# Fitting a nanobody to a nucleotidyltransferase domain

How can a binder cover greasy side chains without stranding the charges beside them? This site, on a nucleotidyltransferase domain-containing protein from Bacillota, mixes helical leucines and alanines with acidic residues that are costly to pull from water. The binder is a nanobody, with loops CDR1, CDR2 and CDR3 on a framework. All structures and binding outcomes here are computed, and none is measured.

Target: MGQITNKTGLALDSRLKKLPQNRLKKLQDYLSGQKDIVAVYLFGSFGTGYQHNYSDIDLGIVFSPQSLPDLNRELTLEADIALILGRDDIDLVNLNRAALALRYRAVSQGVIIYEGDGTAASDFLENTYRLYGDYQIDLNRYYREYRKALQEAYFNGGS

Starting nanobody: QVKLQQSGGGLVQPGGSLRLSCAASESISNPNRMGWYRQAPGNQRELVATILDSGTSAYADSVKGRFTISRDNAKNTVYLQMNNLEPGDTAVYYCNLIIYLPGRQKLKYWGQGTQVTVSS

Co-folded model of the target and the binder:
Amino acid sequence: MGQITNKTGLALDSRLKKLPQNRLKKLQDYLSGQKDIVAVYLFGSFGTGYQHNYSDIDLGIVFSPQSLPDLNRELTLEADIALILGRDDIDLVNLNRAALALRYRAVSQGVIIYEGDGTAASDFLENTYRLYGDYQIDLNRYYREYRKALQEAYFNGGS
Amino acid sequence: QVKLQQSGGGLVQPGGSLRLSCAASESISNPNRMGWYRQAPGNQRELVATILDSGTSAYADSVKGRFTISRDNAKNTVYLQMNNLEPGDTAVYYCNLIIYLPGRQKLKYWGQGTQVTVSS
């Protein structure tokens, strides 16, 4: 489990500059006591130089499928993490319930900051990429059919 | 626009008690969280205590056992009971409200701040 999250990630250093290392360590210790948490990703506009929403720090959480949280659990986690980090700009995202595009963005563009179950985390990552590939194929078929229908509507009358 | 009106605070000797109040200008039906932050001169603002609309609460380690957060949803008001105050609790205290909206959107509101001074 990498405390130094990625030797190749200069973006990781930039993303983590807002987080003192002692507080990141406290967060990781807190997360290790939460048996329903498989992995946590840091993602979003934090450290990318692009500002798209009002949150400065997006945390994507993968939960165990056997222990999916209710809303109160999610809000309690967000509150606890805000207390640990000493910040009011934490946005916690349940990746098990996120829309597929958001889920994909979190795991593909994010950096893992905690991994409680490596096998489950790898499974979640692999499932995300598989589902997103299928989604892209279906979306491409839909737009191909839609464009075909538009062409028939506008050009068949003129031929 | 929700407005947050704070009251309470002031000067107290070490070991004393104060109660802070923060009233929201309207009732809030969405899931929400209220809380208290404090900022001493030269320091960053820190979250002290927070409470969900469900009543679930959490505290910073520095105030556990001495501070109690509570809320009255009928009055749209959150309270911070501060007991056994220490000089290190001296700060401007800010009330905060976060309203959770669909689509992962949030509305955030801040009170005007109130000074708490603990001096011997």
């Amino acid at each position: 489990m990498g405390q130094i999250t990625n030797k190749t990630g200069l973006a990781l250093d930039s993303r983590l500059k807002k987080l003192p290392q002692n507080r990141l360590k406290k967060l990781q210790d807190y997360l290790s006591g939460q048996k329903d948490i498989v992995a946590v990703y840091l993602f979003g506009s934090f450290g990318t130089g692009y500002q798209h929403n009002y949150s400065d720090i997006d945390l994507g959480i993968v939960f165990s499928p056997q222990s999916l949280p209710d809303l109160n659990r999610e809000l309690t986690l967000e509150a606890d993490i805000a207390l640990i980090l000493g910040r009011d700009d934490i946005d916690l995202v349940n990746l098990n319930r996120a829309a597929l595009a958001l889920r994909y963005r979190a795991v593909s563009q994010g950096v893992i900051i905690y991994e409680g179950d490596g096998t489950a985390a790898s499974d979640f990552l692999e499932n995300t990429y598989r589902l997103y590939g299928d989604y892209q194929i279906d979306l491409n078929r839909y737009y191909r059919e839609y464009r075909k229908a538009l062409q028939e509507a506008y050009f068949n009358g003129g031929s | 626009q929700v407005k947050l009106q704070q009251s309470g605070g002031g000067l107290v000797q070490p070991g004393g008690s104060l109660r802070l109040s923060c009233a929201a200008s309207e009732s809030i039906s969405n899931p929400n969280r209220m809380g208290w932050y404090r900022q001493a001169p030269g320091n960053q603002r820190e979250l002290v205590a927070t409470i969900l609309d469900s009543g679930t609460s959490a505290y910073a380690d520095s105030v556990k056992g001495r501070f109690t957060i509570s809320r009255d949803n009928a009055k749209n008001t959150v309270y911070l009971q501060m007991n056994n105050l220490e000089p290190g609790d001296t700060a401007v205290y800010y009330c905060n409200l976060i309203i959770y909206l669909p689509g992962r959107q949030k509305l955030k509101y801040w009170g005007q701040g109130t000074q708490v001074t603990v001096s011997s």

Numbering runs sequentially along each chain, without an antibody scheme. Every swap is in the nanobody, and each design builds on the best design so far.

## CDR1 and the ends of CDR3

Problem: How does a design with arginine in place of both Asn30 (CDR1) and Lys108 (CDR3) compare with the start?

Solution: It outperforms the start in predicted affinity, and both swaps carry forward. Arg108 keeps lysine's hydrogen bond to the backbone of target Asp88 and adds a salt bridge to its side chain, plausibly through arginine's broader charged tip. Binder Asp61 also pairs with target Lys26. Position 30 makes no steady contact either way, but neither swap is tested alone.

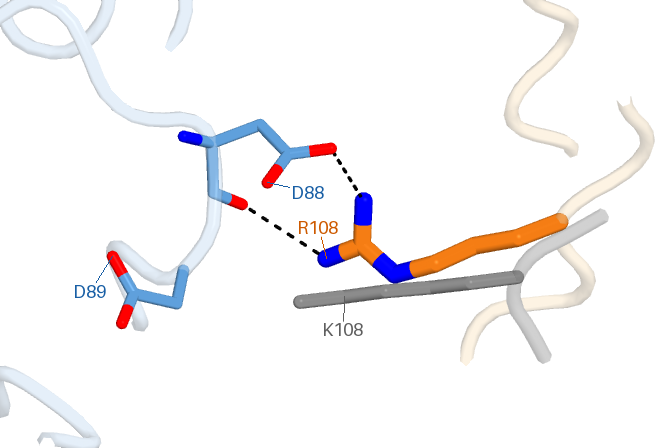
Arginine in place of Lys108 near Asp88 and Asp89, with the old side chain gray, the new one orange and target residues blue. Dashes in these pictures mark polar contacts in a single prediction; the text goes by what most predictions agree on, which may be fewer bonds.

Problem: With isoleucine in place of Pro31 in CDR1, how does the nanobody fare?

Solution: It is predicted to bind far worse, with no reliable placement on the target. Proline rests against target Leu71. Isoleucine is also greasy, so the loop may depend on proline's compact, rigid ring.

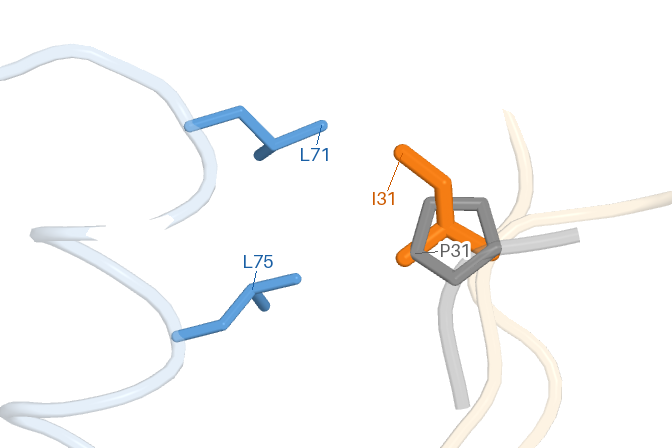
Isoleucine in place of Pro31, with target Leu71 and Leu75.

Problem: Is glycine in place of Tyr59 (CDR2), with phenylalanine in place of Ile98 (CDR3), an upgrade?

Solution: No, it is a large predicted downgrade, and the docking becomes uncertain. The original residues only graze target Leu83 and Asp88, respectively, so contacts explain little. Glycine may loosen the fold, or phenylalanine may crowd it.

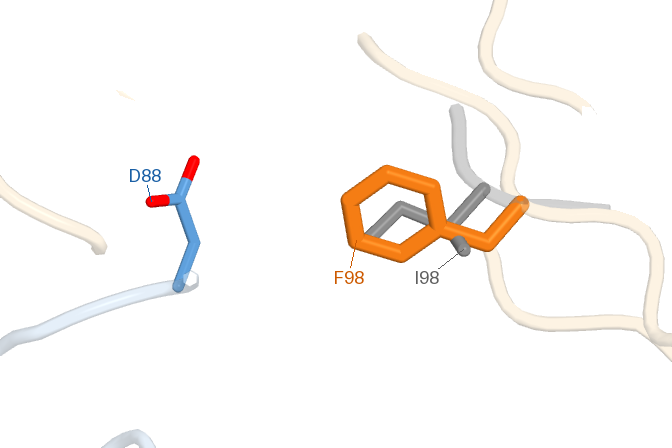
Phenylalanine in place of Ile98, with target Asp88.

## The loops across the helix and strands

Problem: Evaluate tyrosine in place of Lys106 in CDR3: better, worse or equivalent?

Solution: Far worse in the prediction, with no dependable pose. Lysine bridges target Glu78 and Asp91 and hydrogen-bonds to the Ile90 backbone. A bulky neutral ring probably cannot satisfy this acidic cluster.

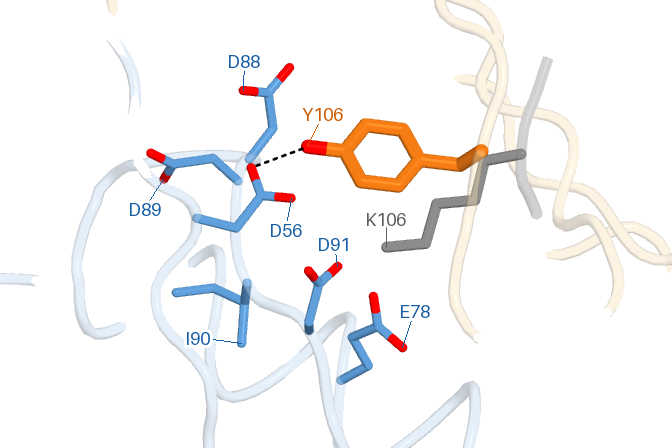
Tyrosine in place of Lys106, with target Asp56, Glu78, Asp88, Asp89, Ile90 and Asp91.

Problem: How does lysine in place of Arg33 (CDR1), with aspartate in place of Leu52 (CDR2), compare with the best design so far?

Solution: Its predicted affinity falls far short, and no convincing complex emerges. Arg33 lies against target Ala79, and Leu52 against target Leu75. Pressing a carboxylate onto leucine is likely costly, though the lysine may contribute too.

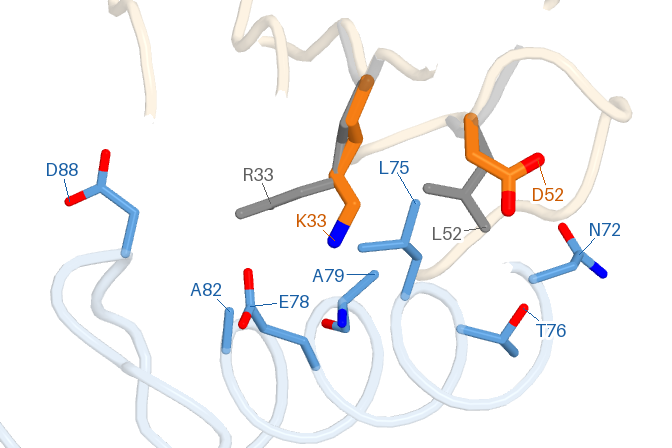
Aspartate in place of Leu52 and lysine in place of Arg33, laid onto the earlier pose, near target Leu75, Glu78 and Ala79.

Problem: What follows from phenylalanine in place of Tyr100 and isoleucine in place of Arg104, both in CDR3?

Solution: The design is expected to bind far worse, and its position is unresolved. Tyr100 covers target Leu75 and hydrogen-bonds to Glu78, while Arg104 pairs with target Asp58 and leans on Val93. The swaps keep greasy surface but remove the polar groups serving those acids, which may explain the loss.

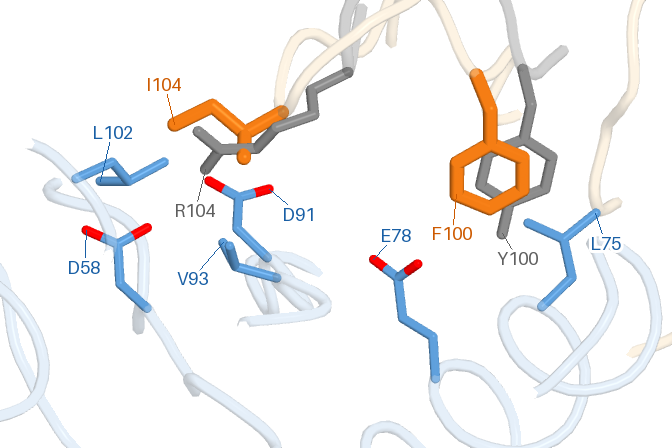
Isoleucine in place of Arg104 and phenylalanine in place of Tyr100, near target Asp58, Leu75, Glu78 and Val93.

Problem: Is leucine in place of Ser54 in CDR2 an upgrade?

Solution: No, it is a predicted downgrade. Either residue only brushes target Asn72, and a new salt bridge between binder Arg108 and target Asp56 does not rescue the design. Leucine presumably finds little to grip at this polar edge.

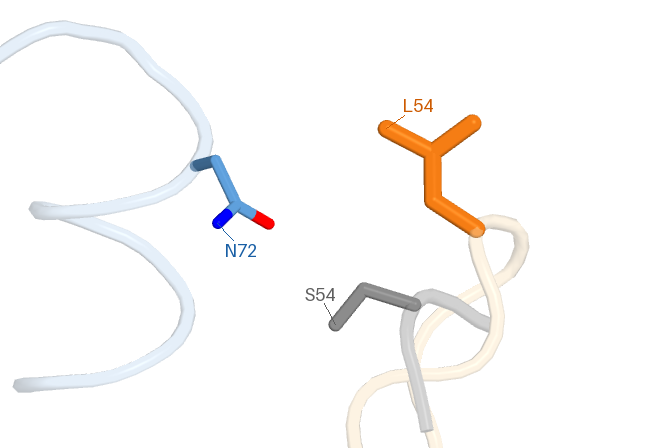
Leucine in place of Ser54, with target Asn72.

Problem: Evaluate lysine in place of Arg104 in CDR3: better, worse or equivalent?

Solution: Worse, as modelled. Lysine still lies on target Val93 but loses the salt bridge to target Asp58. The charge is unchanged, so arginine's reach and forked tip seem to matter.

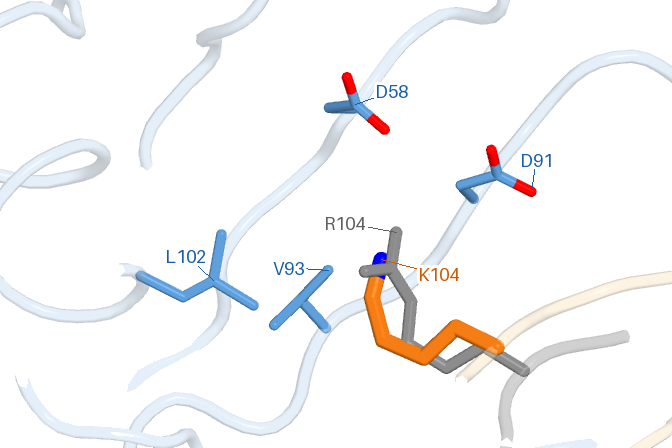
Lysine in place of Arg104, with target Asp58, Asp91, Val93 and Leu102.

Problem: How does tyrosine in place of Arg33 in CDR1 compare with the best design so far?

Solution: It falls far short in predicted affinity and finds no settled pose. Arginine packs against target Ala79, with acidic residues nearby. A stiff, uncharged ring may suit neither the space nor the charge.

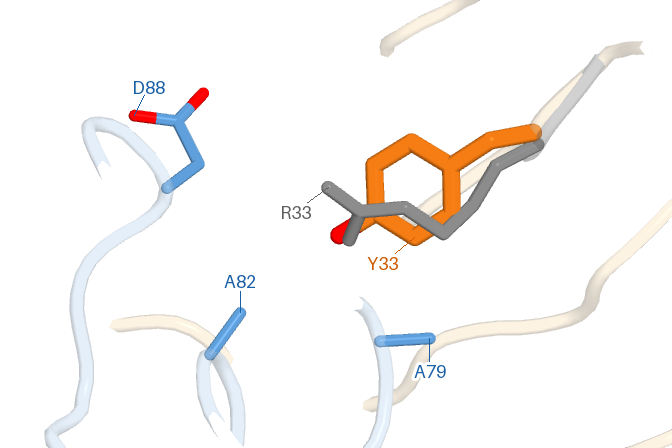
Tyrosine in place of Arg33, laid onto the earlier pose, with target Ala79, Ala82 and Asp88.

Problem: With lysine in place of Tyr100 in CDR3, how does the nanobody fare?

Solution: It is predicted to bind far worse and cannot be placed confidently. Lysine could in principle replace tyrosine's hydrogen bond to target Glu78, but it lacks a flat face to cover Leu75. That packing appears important.

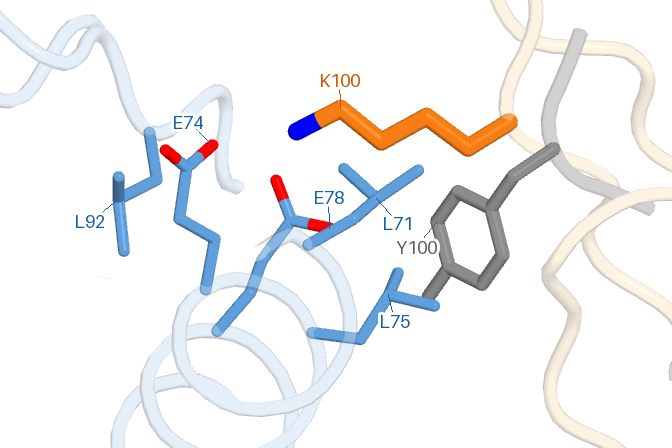
Lysine in place of Tyr100, near target Leu71, Glu74, Leu75 and Glu78.

## CDR2 and the neighboring loops

Problem: Is serine in place of Ala58 in CDR2 an upgrade?

Solution: Yes, it is a predicted upgrade, and it carries forward. Serine retains alanine's packing on target Leu83 and adds a hydrogen bond to target Asp80. A hydroxyl that costs little room likely explains the gain, even though binder Lys106 loses its bridge to target Asp91.

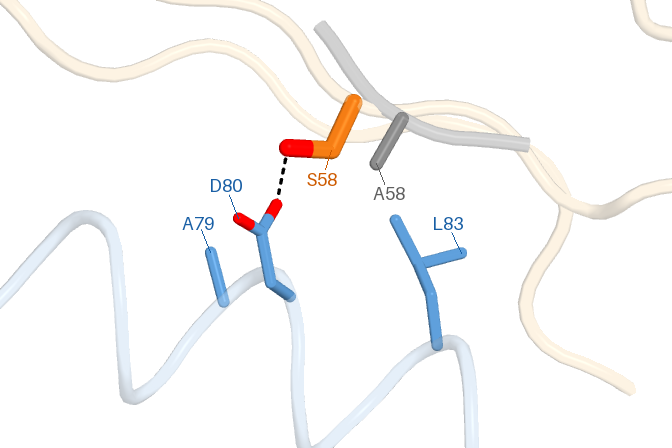
Serine in place of Ala58, with target Ala79, Asp80 and Leu83.

Problem: Evaluate leucine in place of Arg33 (CDR1) with isoleucine in place of Ser58 (CDR2): better, worse or equivalent?

Solution: Far worse by prediction, with no trustworthy docking. In the best design so far, Arg33 now pairs with target Asp88 besides touching Ala79, and Ser58 bonds to target Asp80. Hydrocarbon side chains can serve neither acid, so either swap could be responsible.

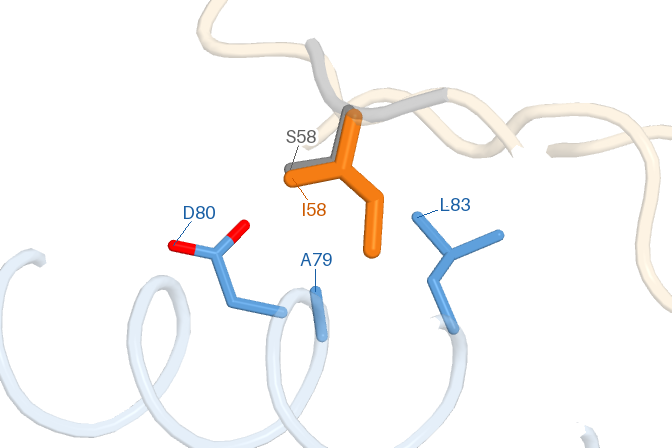
Isoleucine in place of Ser58, laid onto the earlier pose, with target Ala79, Asp80 and Leu83.

Problem: How does serine in place of Leu52 (CDR2), with lysine in place of Arg104 (CDR3), compare with the best design so far?

Solution: It falls far short in predicted affinity, and the pose is uncertain. Leu52 covers target Leu75 and Thr76, while Arg104 now pairs with target Asp91 and rests on Val93. Lysine alone cost less in an earlier design, suggesting that losing leucine's bulk adds to the damage.

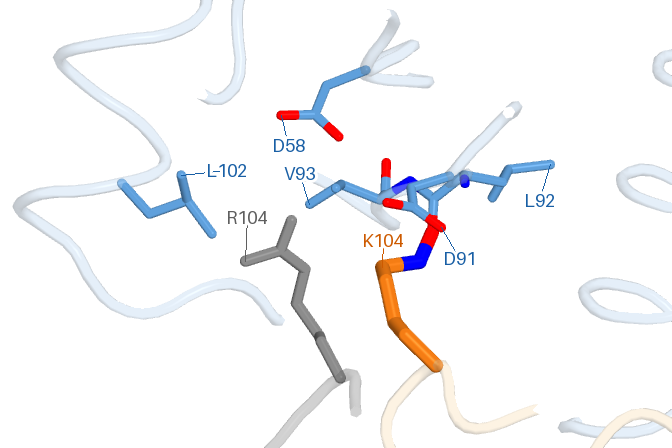
Lysine in place of Arg104, near target Asp58, Asp91 and Val93.

Problem: What follows from asparagine in place of Arg33 (CDR1) and methionine in place of Tyr59 (CDR2)?

Solution: The design is expected to bind worse. Asn33 hardly reaches target Ala79 and drops the bridge to Asp88, while position 59 still just grazes target Leu83. Binder Thr56 gains a hydrogen bond to target Asn72, but binder Tyr37 and Arg108 lose bonds to Asp88, and Tyr100 loses its bond to Glu78. Arg33 may help organize this polar network.

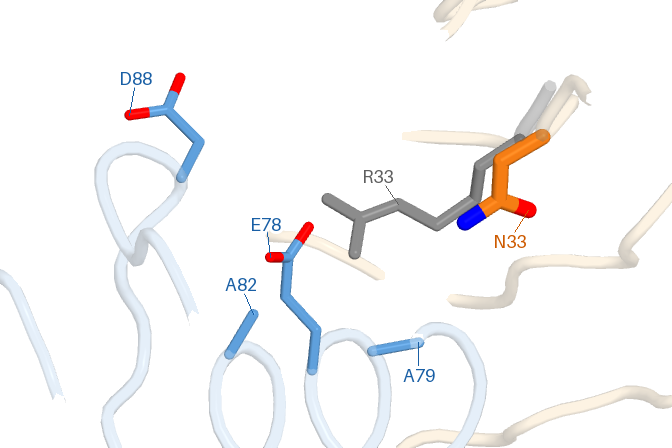
Asparagine in place of Arg33, with target Glu78, Ala79, Ala82 and Asp88.

Problem: Is phenylalanine in place of Tyr100, with histidine in place of Arg108, both in CDR3, an upgrade?

Solution: No, it is a predicted downgrade. Phenylalanine still covers target Leu75 but cannot bond to Glu78. Histidine, shorter and mostly neutral, lets go of target Asp88, and binder Tyr37 loses its hydrogen bond there too. The ring seems enough to preserve a pose, but the cost cannot be divided between the swaps.

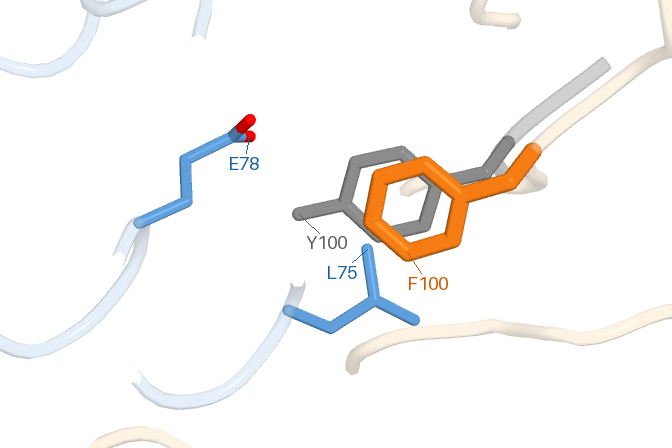
Phenylalanine in place of Tyr100, with target Leu75 and Glu78.

Problem: Evaluate proline in place of Ser57 (CDR2) with leucine in place of Ile98 (CDR3): better, worse or equivalent?

Solution: Better in the prediction, and both swaps are kept. Neither new residue touches the target steadily, and Ile98 only skimmed target Asp88. Binder Ser58 gains packing on target Ala79 as Arg33 loses it, and binder Tyr100 gives up its bond to Glu78. These contacts do not explain the gain, though proline may stiffen CDR2.

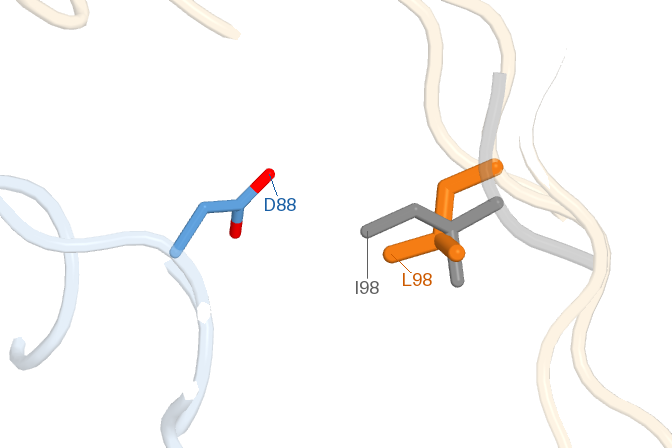
Leucine in place of Ile98, with target Asp88.

## The whole interface

The best design overall carries Arg30, Pro57, Ser58, Leu98 and Arg108. It is predicted to bind far better than the start, with a confidently modelled interface.

Final nanobody: QVKLQQSGGGLVQPGGSLRLSCAASESISRPNRMGWYRQAPGNQRELVATILDSGTPSYADSVKGRFTISRDNAKNTVYLQMNNLEPGDTAVYYCNLLIYLPGRQKLRYWGQGTQVTVSS

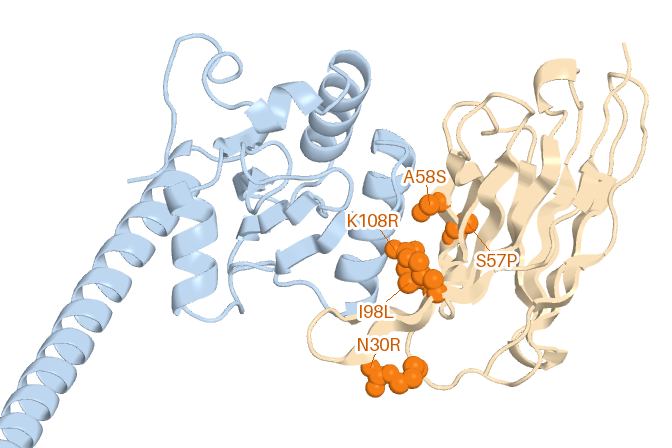
The final complex, with the target pale blue, the binder pale orange and side chains that differ from the start as orange spheres.

The predictions favor nonpolar cover for the target's helical leucines: binder Pro31 on Leu71, Leu52 and an aromatic ring at position 100 on Leu75, and framework Leu47 by Leu83. The ring of Tyr100 appears more important than its hydrogen bond. Small hydroxyl side chains suit the polar margins, with binder Ser58 at target Asp80 and Ser54 at target Asn72.

For the target's acids, the predictions favor long, positive side chains. Binder Arg33 and Arg108, helped by Tyr37, hold Asp88; Lys106 meets Glu78; and Arg104 reaches Asp58 and Asp91.

They disfavor tyrosine at binder positions 33 or 106, lysine at 100 or 104, isoleucine at 31 and leucine at 54. Paired swaps also caution against a polar residue at 52 or a bulky, greasy one at 58. The modelled site prefers its leucines covered and its acids paired, each by a side chain of suitable shape.